Student: The target is a bacterial lipoyl-binding domain-containing protein: MPDLKLAFTAEELGAEKGLLVKWEKELGDWVRKHEVIAICQTNGRKISLKAPVQGVLQKILVEANAYFDAGTVLGILRTVMGGT

The starting minibinder is: SEARFAAAVEALLDNGGPVIKLIDQFESLADYERAAARLQKSLSAEAREMLEVIREFGRENWEELEARRRARQ

The predicted pose of the binder on its target:
Amino acid sequence: MPDLKLAFTAEELGAEKGLLVKWEKELGDWVRKHEVIAICQTNGRKISLKAPVQGVLQKILVEANAYFDAGTVLGILRTVMGGT
Amino acid sequence: SEARFAAAVEALLDNGGPVIKLIDQFESLADYERAAARLQKSLSAEAREMLEVIREFGRENWEELEARRRARQ
Repeated sequence: MPDLKLAFTAEELGAEKGLLVKWEKELGDWVRKHEVIAICQTNGRKISLKAPVQGVLQKILVEANAYFDAGTVLGILRTVMGGT
Repeated sequence: SEARFAAAVEALLDNGGPVIKLIDQFESLADYERAAARLQKSLSAEAREMLEVIREFGRENWEELEARRRARQ
């Protein structure tokens, strides 16, 4: 079923890089729409990775306390997307 | 029971959290699917969507879920 890539664009970050501070959800968690999945930091300010739709957190691809580039896929959310 | 499953569905929808709590109530994915089908008309569209996603997650990860269940016993 559909996998949604969780990532920040450079516009969303307001920078080229971010720091993944911590994950607020664990693998296998049901995540509600708009819920915070991870806390990140860019240019000294907090920015939250939020679920655009409900789903199950299927994968974590960037560890806590790791830097990432804008556009890097941070995790995968399994969704119904298109209703199958 | 059906009522217990319905309550667990609504709690997970309202609060989020580990999907294994729903799946562990059942000995098989087929049992989960039958229970979900019985509730279908009484569930919100959002709840039905959640159960569909969880069904697919369970189908893909059933062996891992069984291993977790055994480890907890």

All structures here, and all judgments of whether binding rises, falls or holds, are computed rather than measured.

If the binder's leucine 12 goes to tyrosine, aspartate 14 to leucine and glutamate 56 to phenylalanine, is predicted binding stronger or weaker?

Tutor: Weaker. Leu12 rests against target Trp30; tyrosine keeps that contact and adds hydrogen bonds to the target backbone. Position 14 still bonds through its backbone to target Arg32, and 56 still meets target Met1. Binder Val19 loses Trp30, but the contacts don't clearly explain the decline.

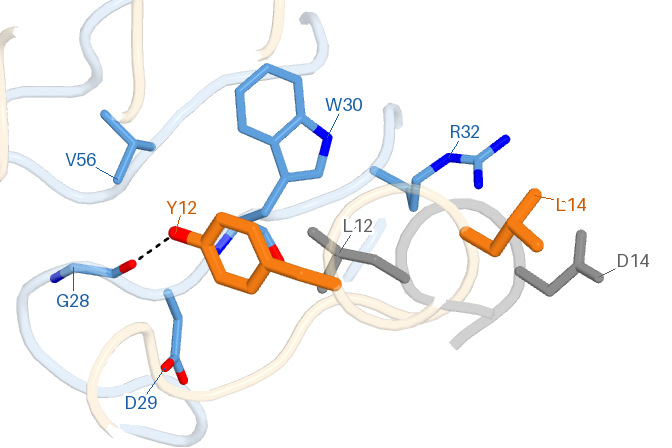
Leucine 12 to tyrosine and aspartate 14 to leucine near target Trp30 and Arg32, with old side chains gray, new ones orange and target residues blue. Dashes in these pictures mark polar contacts in a single prediction; the text goes by what most predictions agree on, which may be fewer bonds.

Student: Verdict on glycine 17 to leucine, glutamate 46 to serine and valine 53 to glutamate?

Tutor: Predicted to be highly detrimental, with no reliable placement on the target. In the starting design, loop residue Gly17 forms a backbone hydrogen bond with target Trp30, while Val53, on helix 4, nestles among target Trp30, Val56, Arg78 and Val80. Crowding the loop or burying a charge could each be responsible.

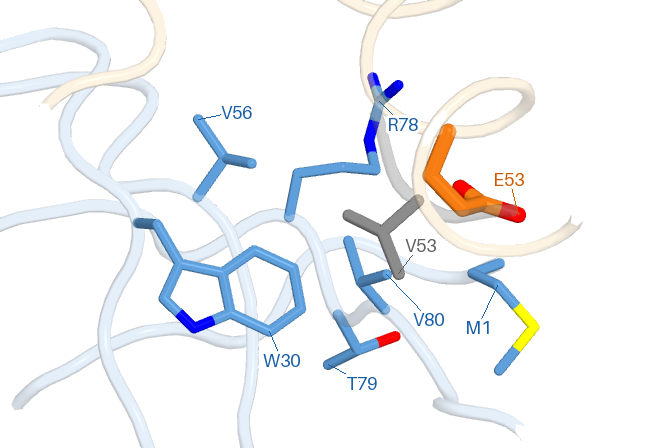
Valine 53 to glutamate, with target Trp30, Val56, Arg78 and Val80.

Student: Would glutamate 46 to phenylalanine, phenylalanine 57 to asparagine and glutamate 60 to glutamine make modelled binding worse or better?

Tutor: Much worse, and no dependable complex emerges. Phe57 ordinarily covers target Gly28, Val56 and Gln58, and Glu60 forms a salt bridge with target Arg78. The mutations remove both ring and charge, so their effects can't be separated.

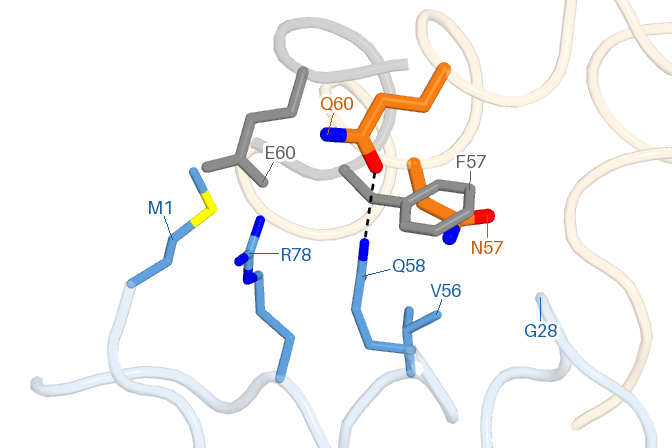
Phenylalanine 57 to asparagine and glutamate 60 to glutamine, with target Gly28, Val56, Gln58 and Arg78.

Student: With leucine 13 to glutamate, phenylalanine 57 to tyrosine and glutamate 60 to tryptophan, would the binder be expected to hold more firmly?

Tutor: No, about as firmly as before. Position 13 stays peripheral, and Tyr57 keeps a ring against target Val56 and Gln58. Trp60 lies against target Arg78, perhaps making up for the lost salt bridge.

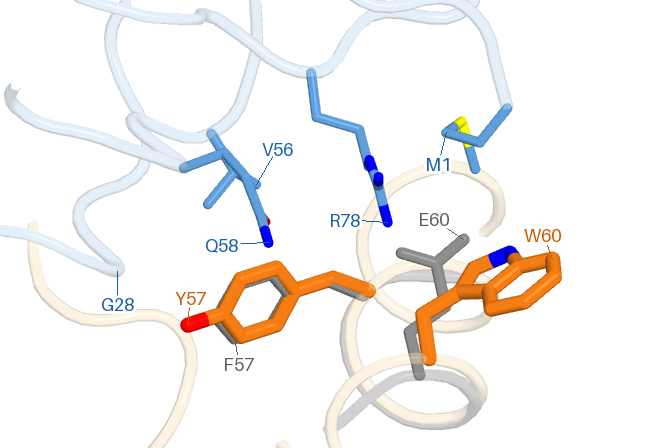
Phenylalanine 57 to tyrosine and glutamate 60 to tryptophan, with target Val56, Gln58 and Arg78.

Student: Identify the predicted impact of proline 18 to arginine.

Tutor: Binding strength is essentially unaffected. The loop proline only grazes target Gly28 and Asp29, whereas arginine forms a salt bridge with target Glu26. Exposed charge pairs often gain little because water competes for them, which may apply here.

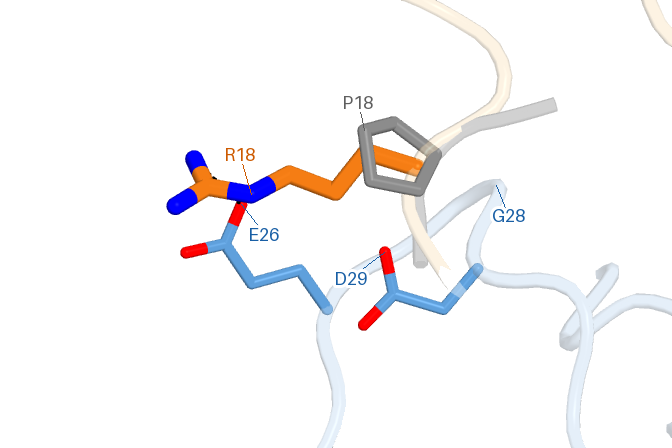
Proline 18 to arginine, with target Glu26, Gly28 and Asp29.

Student: If proline 18 goes to tyrosine, glutamate 46 to threonine and glutamate 49 to serine, is the predicted binder stronger or weaker?

Tutor: Far weaker, with no trustworthy docking. Glu49 had hydrogen-bonded to target Gln54 and leaned on target Val80, while the other two hardly reached the target. The cause is unresolved.

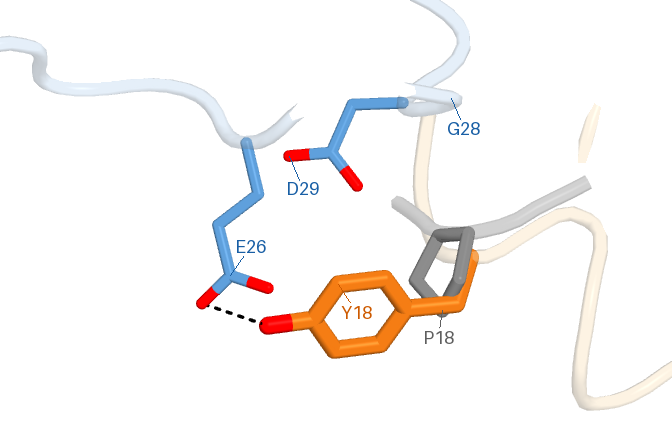
Proline 18 to tyrosine, with target Glu26, Gly28 and Asp29.

Student: Verdict on asparagine 15 to aspartate, glutamate 52 to tyrosine and phenylalanine 57 to glutamine?

Tutor: Detrimental in the prediction. Position 15 stays marginal, and 52 has no lasting contact either way. Gln57 retains target Val56 but loses Gly28 and Gln58. Alongside the asparagine and tyrosine variants, this suggests that 57 needs an aromatic ring's broad face.

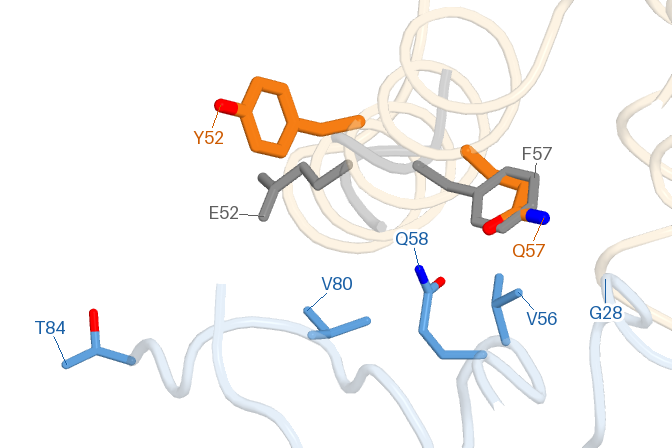
Phenylalanine 57 to glutamine and glutamate 52 to tyrosine, with target Gly28, Val56, Gln58 and Val80.

Student: Would leucine 12 to phenylalanine, glutamate 56 to isoleucine and glutamate 60 to arginine make expected binding worse or better?

Tutor: Far worse, leaving the binder's placement uncertain. Arginine at 60 would replace attraction to target Arg78 with like charges. Repulsion is plausible, though the residues meeting target Trp30 and Met1 change too.

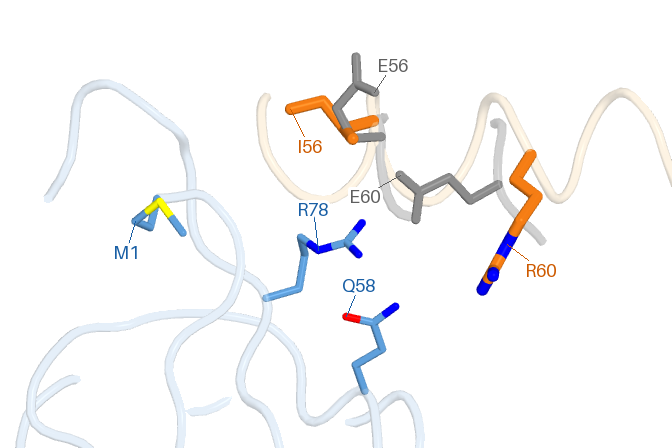
Glutamate 60 to arginine and glutamate 56 to isoleucine, with target Met1, Gln58 and Arg78.

Student: With glycine 16 to phenylalanine, would the modelled grip be firmer?

Tutor: No, far less firm; this mutation alone leaves no credible complex. Gly16 only brushes target Trp30 and Arg32, so the loop probably needs glycine's small size or unusual backbone angles.

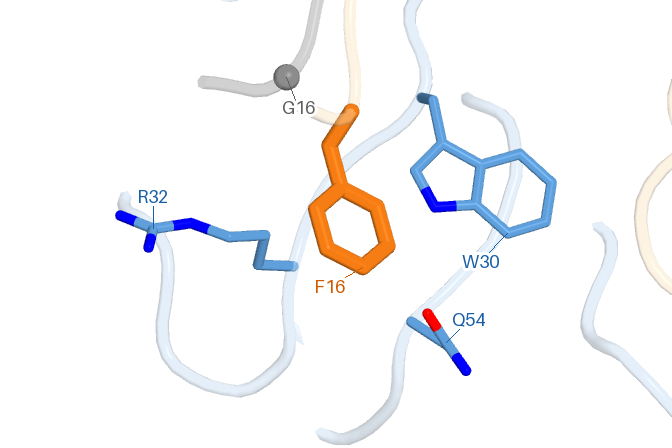
Glycine 16 to phenylalanine, with target Trp30, Arg32 and Gln54.

Student: Identify the predicted impact of methionine 50 to glutamine.

Tutor: Binding strength increases. Like methionine, glutamine lies against target Trp30, but its amide also hydrogen-bonds to target Gln54, a likely source of the gain. Elsewhere, binder Glu56 pairs with target Arg78, and binder Arg68 bonds to the backbone of target Leu27. This becomes the running best.

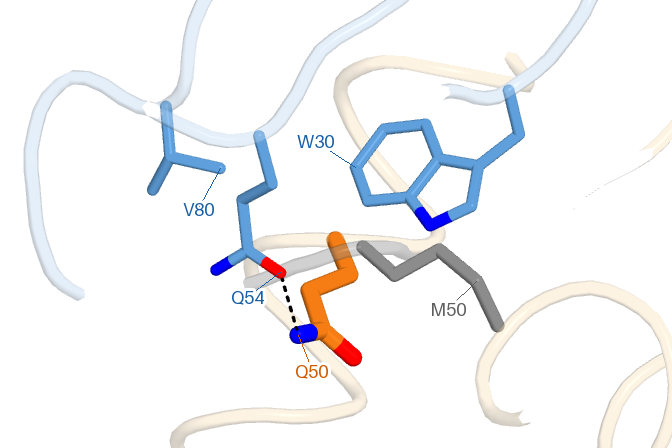
Methionine 50 to glutamine, with target Trp30, Gln54 and Val80.

Student: If the running best takes glycine 17 to alanine, valine 19 to serine and glutamine 50 to isoleucine, is predicted binding stronger or weaker?

Tutor: Much weaker, without a convincing bound arrangement. Isoleucine cannot make Gln50's hydrogen bond to target Gln54. Gly17 and Val19 had paired their backbones with target Trp30 and Gly28, and even a methyl at 17 might disturb that. No single mutation can be blamed.

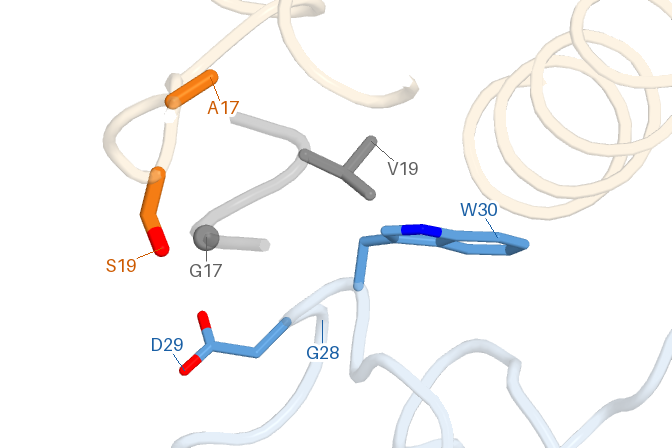
Valine 19 to serine and glycine 17 to alanine, overlaid on the earlier design's pose beside target Gly28, Asp29 and Trp30.

Student: Verdict on valine 19 to leucine, glutamate 49 to serine and arginine 68 to tryptophan?

Tutor: Predicted to be detrimental. Leu19 touches target Trp30 but loses the backbone bond to Gly28. Ser49 scarcely reaches target Val80, and Trp68 rests on target Leu27 without arginine's hydrogen bond. The added greasy contact apparently doesn't repay those losses.

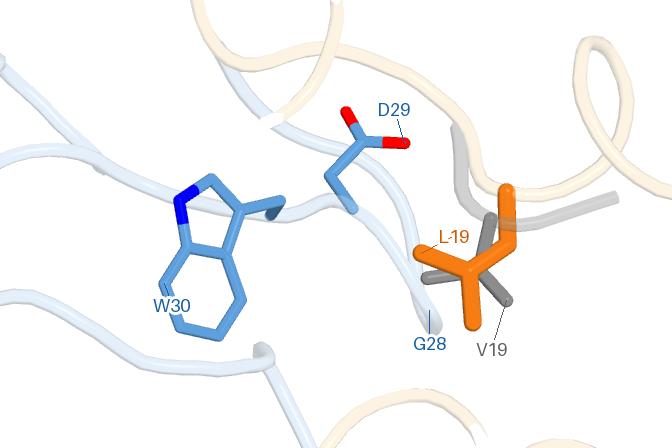
Valine 19 to leucine, with target Gly28, Asp29 and Trp30.

Student: Would proline 18 to valine, valine 19 to phenylalanine and glutamate 49 to valine make computed binding worse or better?

Tutor: Much worse, with no reliable binding geometry. A ring at 19, where the binder's backbone meets target Gly28, may hold the chains apart. The neighbouring proline and Glu49's contact with target Val80 also change, so that remains an inference.

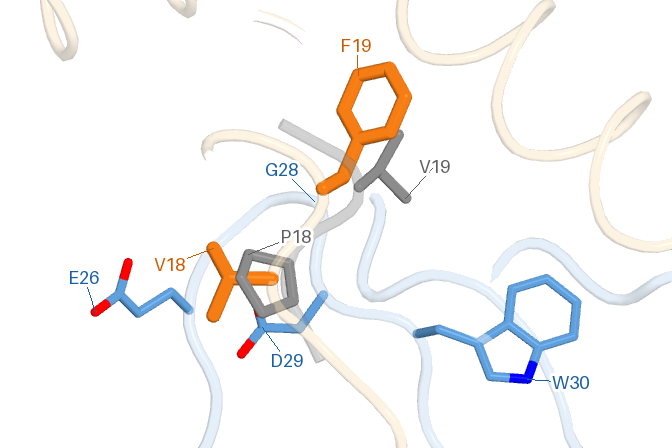
Valine 19 to phenylalanine and proline 18 to valine, with target Glu26, Gly28, Asp29 and Trp30.

Student: With aspartate 14 to glutamate, lysine 21 to aspartate and arginine 48 to glutamine, should the predicted hold be firmer?

Tutor: Yes, firmer. Position 14 keeps its backbone bond to target Arg32, and neither 21 nor 48 has a persistent target contact before or after. The binder becomes more negative, but the contacts don't explain the gain. All three mutations join the running best.

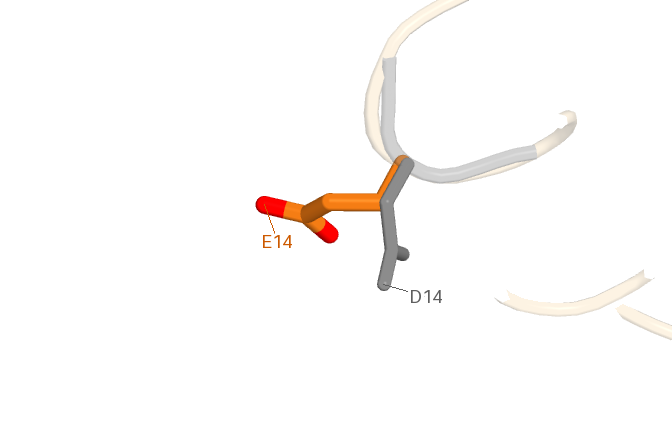
Aspartate 14 to glutamate, with no target residue near enough to draw.

Student: Identify the predicted impact of glutamate 52 to aspartate.

Tutor: Binding strength is about unchanged. In the running best, Glu52 touches target Met1, and the shorter aspartate keeps both that contact and the charge. The mutation isn't carried forward.

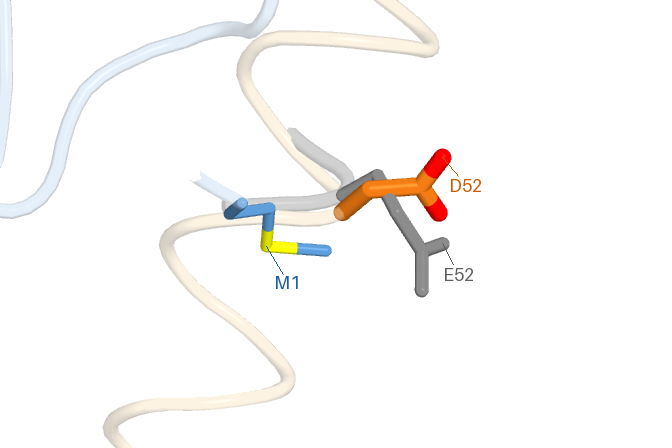
Glutamate 52 to aspartate, with target Met1.

Student: If leucine 13 goes to isoleucine, valine 19 to serine and glutamate 49 to alanine, is predicted binding stronger or weaker?

Tutor: Stronger. Position 13 trades packing on target Trp30 for a backbone hydrogen bond to it. Ser19 keeps the backbone pairing with target Gly28 and adds a bond from its hydroxyl. Position 49 is marginal before and after, while binder Glu60 gains a bond to target Gln58. All three mutations are kept, with no individual credit, though the earlier setback with Ser19 now seems more likely due to its companions.

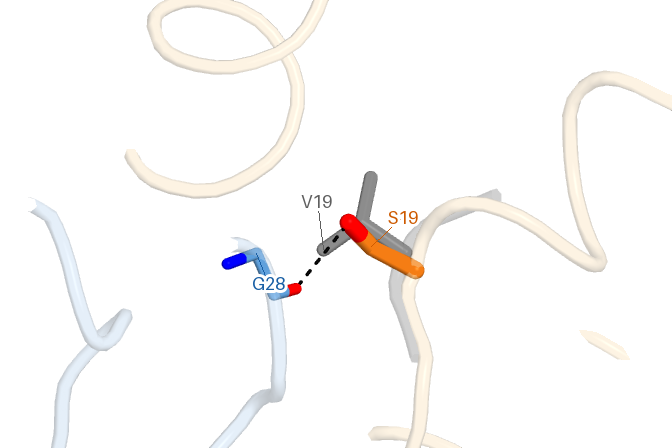
Valine 19 to serine, with target Gly28.

Student: Which design is best overall?

Tutor: That one, predicted to bind far better than the start, with a confidently modelled interface: SEARFAAAVEALIENGGPSIDLIDQFESLADYERAAARLQKSLSAEAQAQLEVIREFGRENWEELEARRRARQ

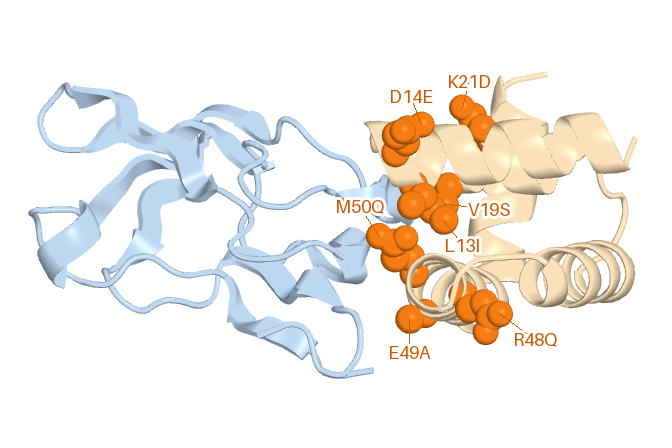
The final complex, with the target pale blue, the binder pale orange and side chains differing from the start as orange spheres.

Student: What does this target want from a binder?

Tutor: The predictions favor backbone hydrogen bonds from binder positions 13, 17 and 19 to target Trp30 and Gly28, with glycines at 16 and 17 and a small residue such as serine at 19. Binder Leu12, Val53 and Ile54 supply nonpolar packing around Trp30, while Gln50 touches that ring and bonds to target Gln54. An aromatic at 57 covers target Val56 and Gln58. Binder Glu56 and Glu60 pair with target Arg78, although tryptophan at 60 is tolerated, and binder Arg68 engages target Glu26 and Leu27.

The predictions disfavor bulk at 16, 17 or 19, charge at 53, polar nonaromatic residues at 57 and positive charge at 60. Of those warnings, only the one at 16 rests on a mutation tested alone.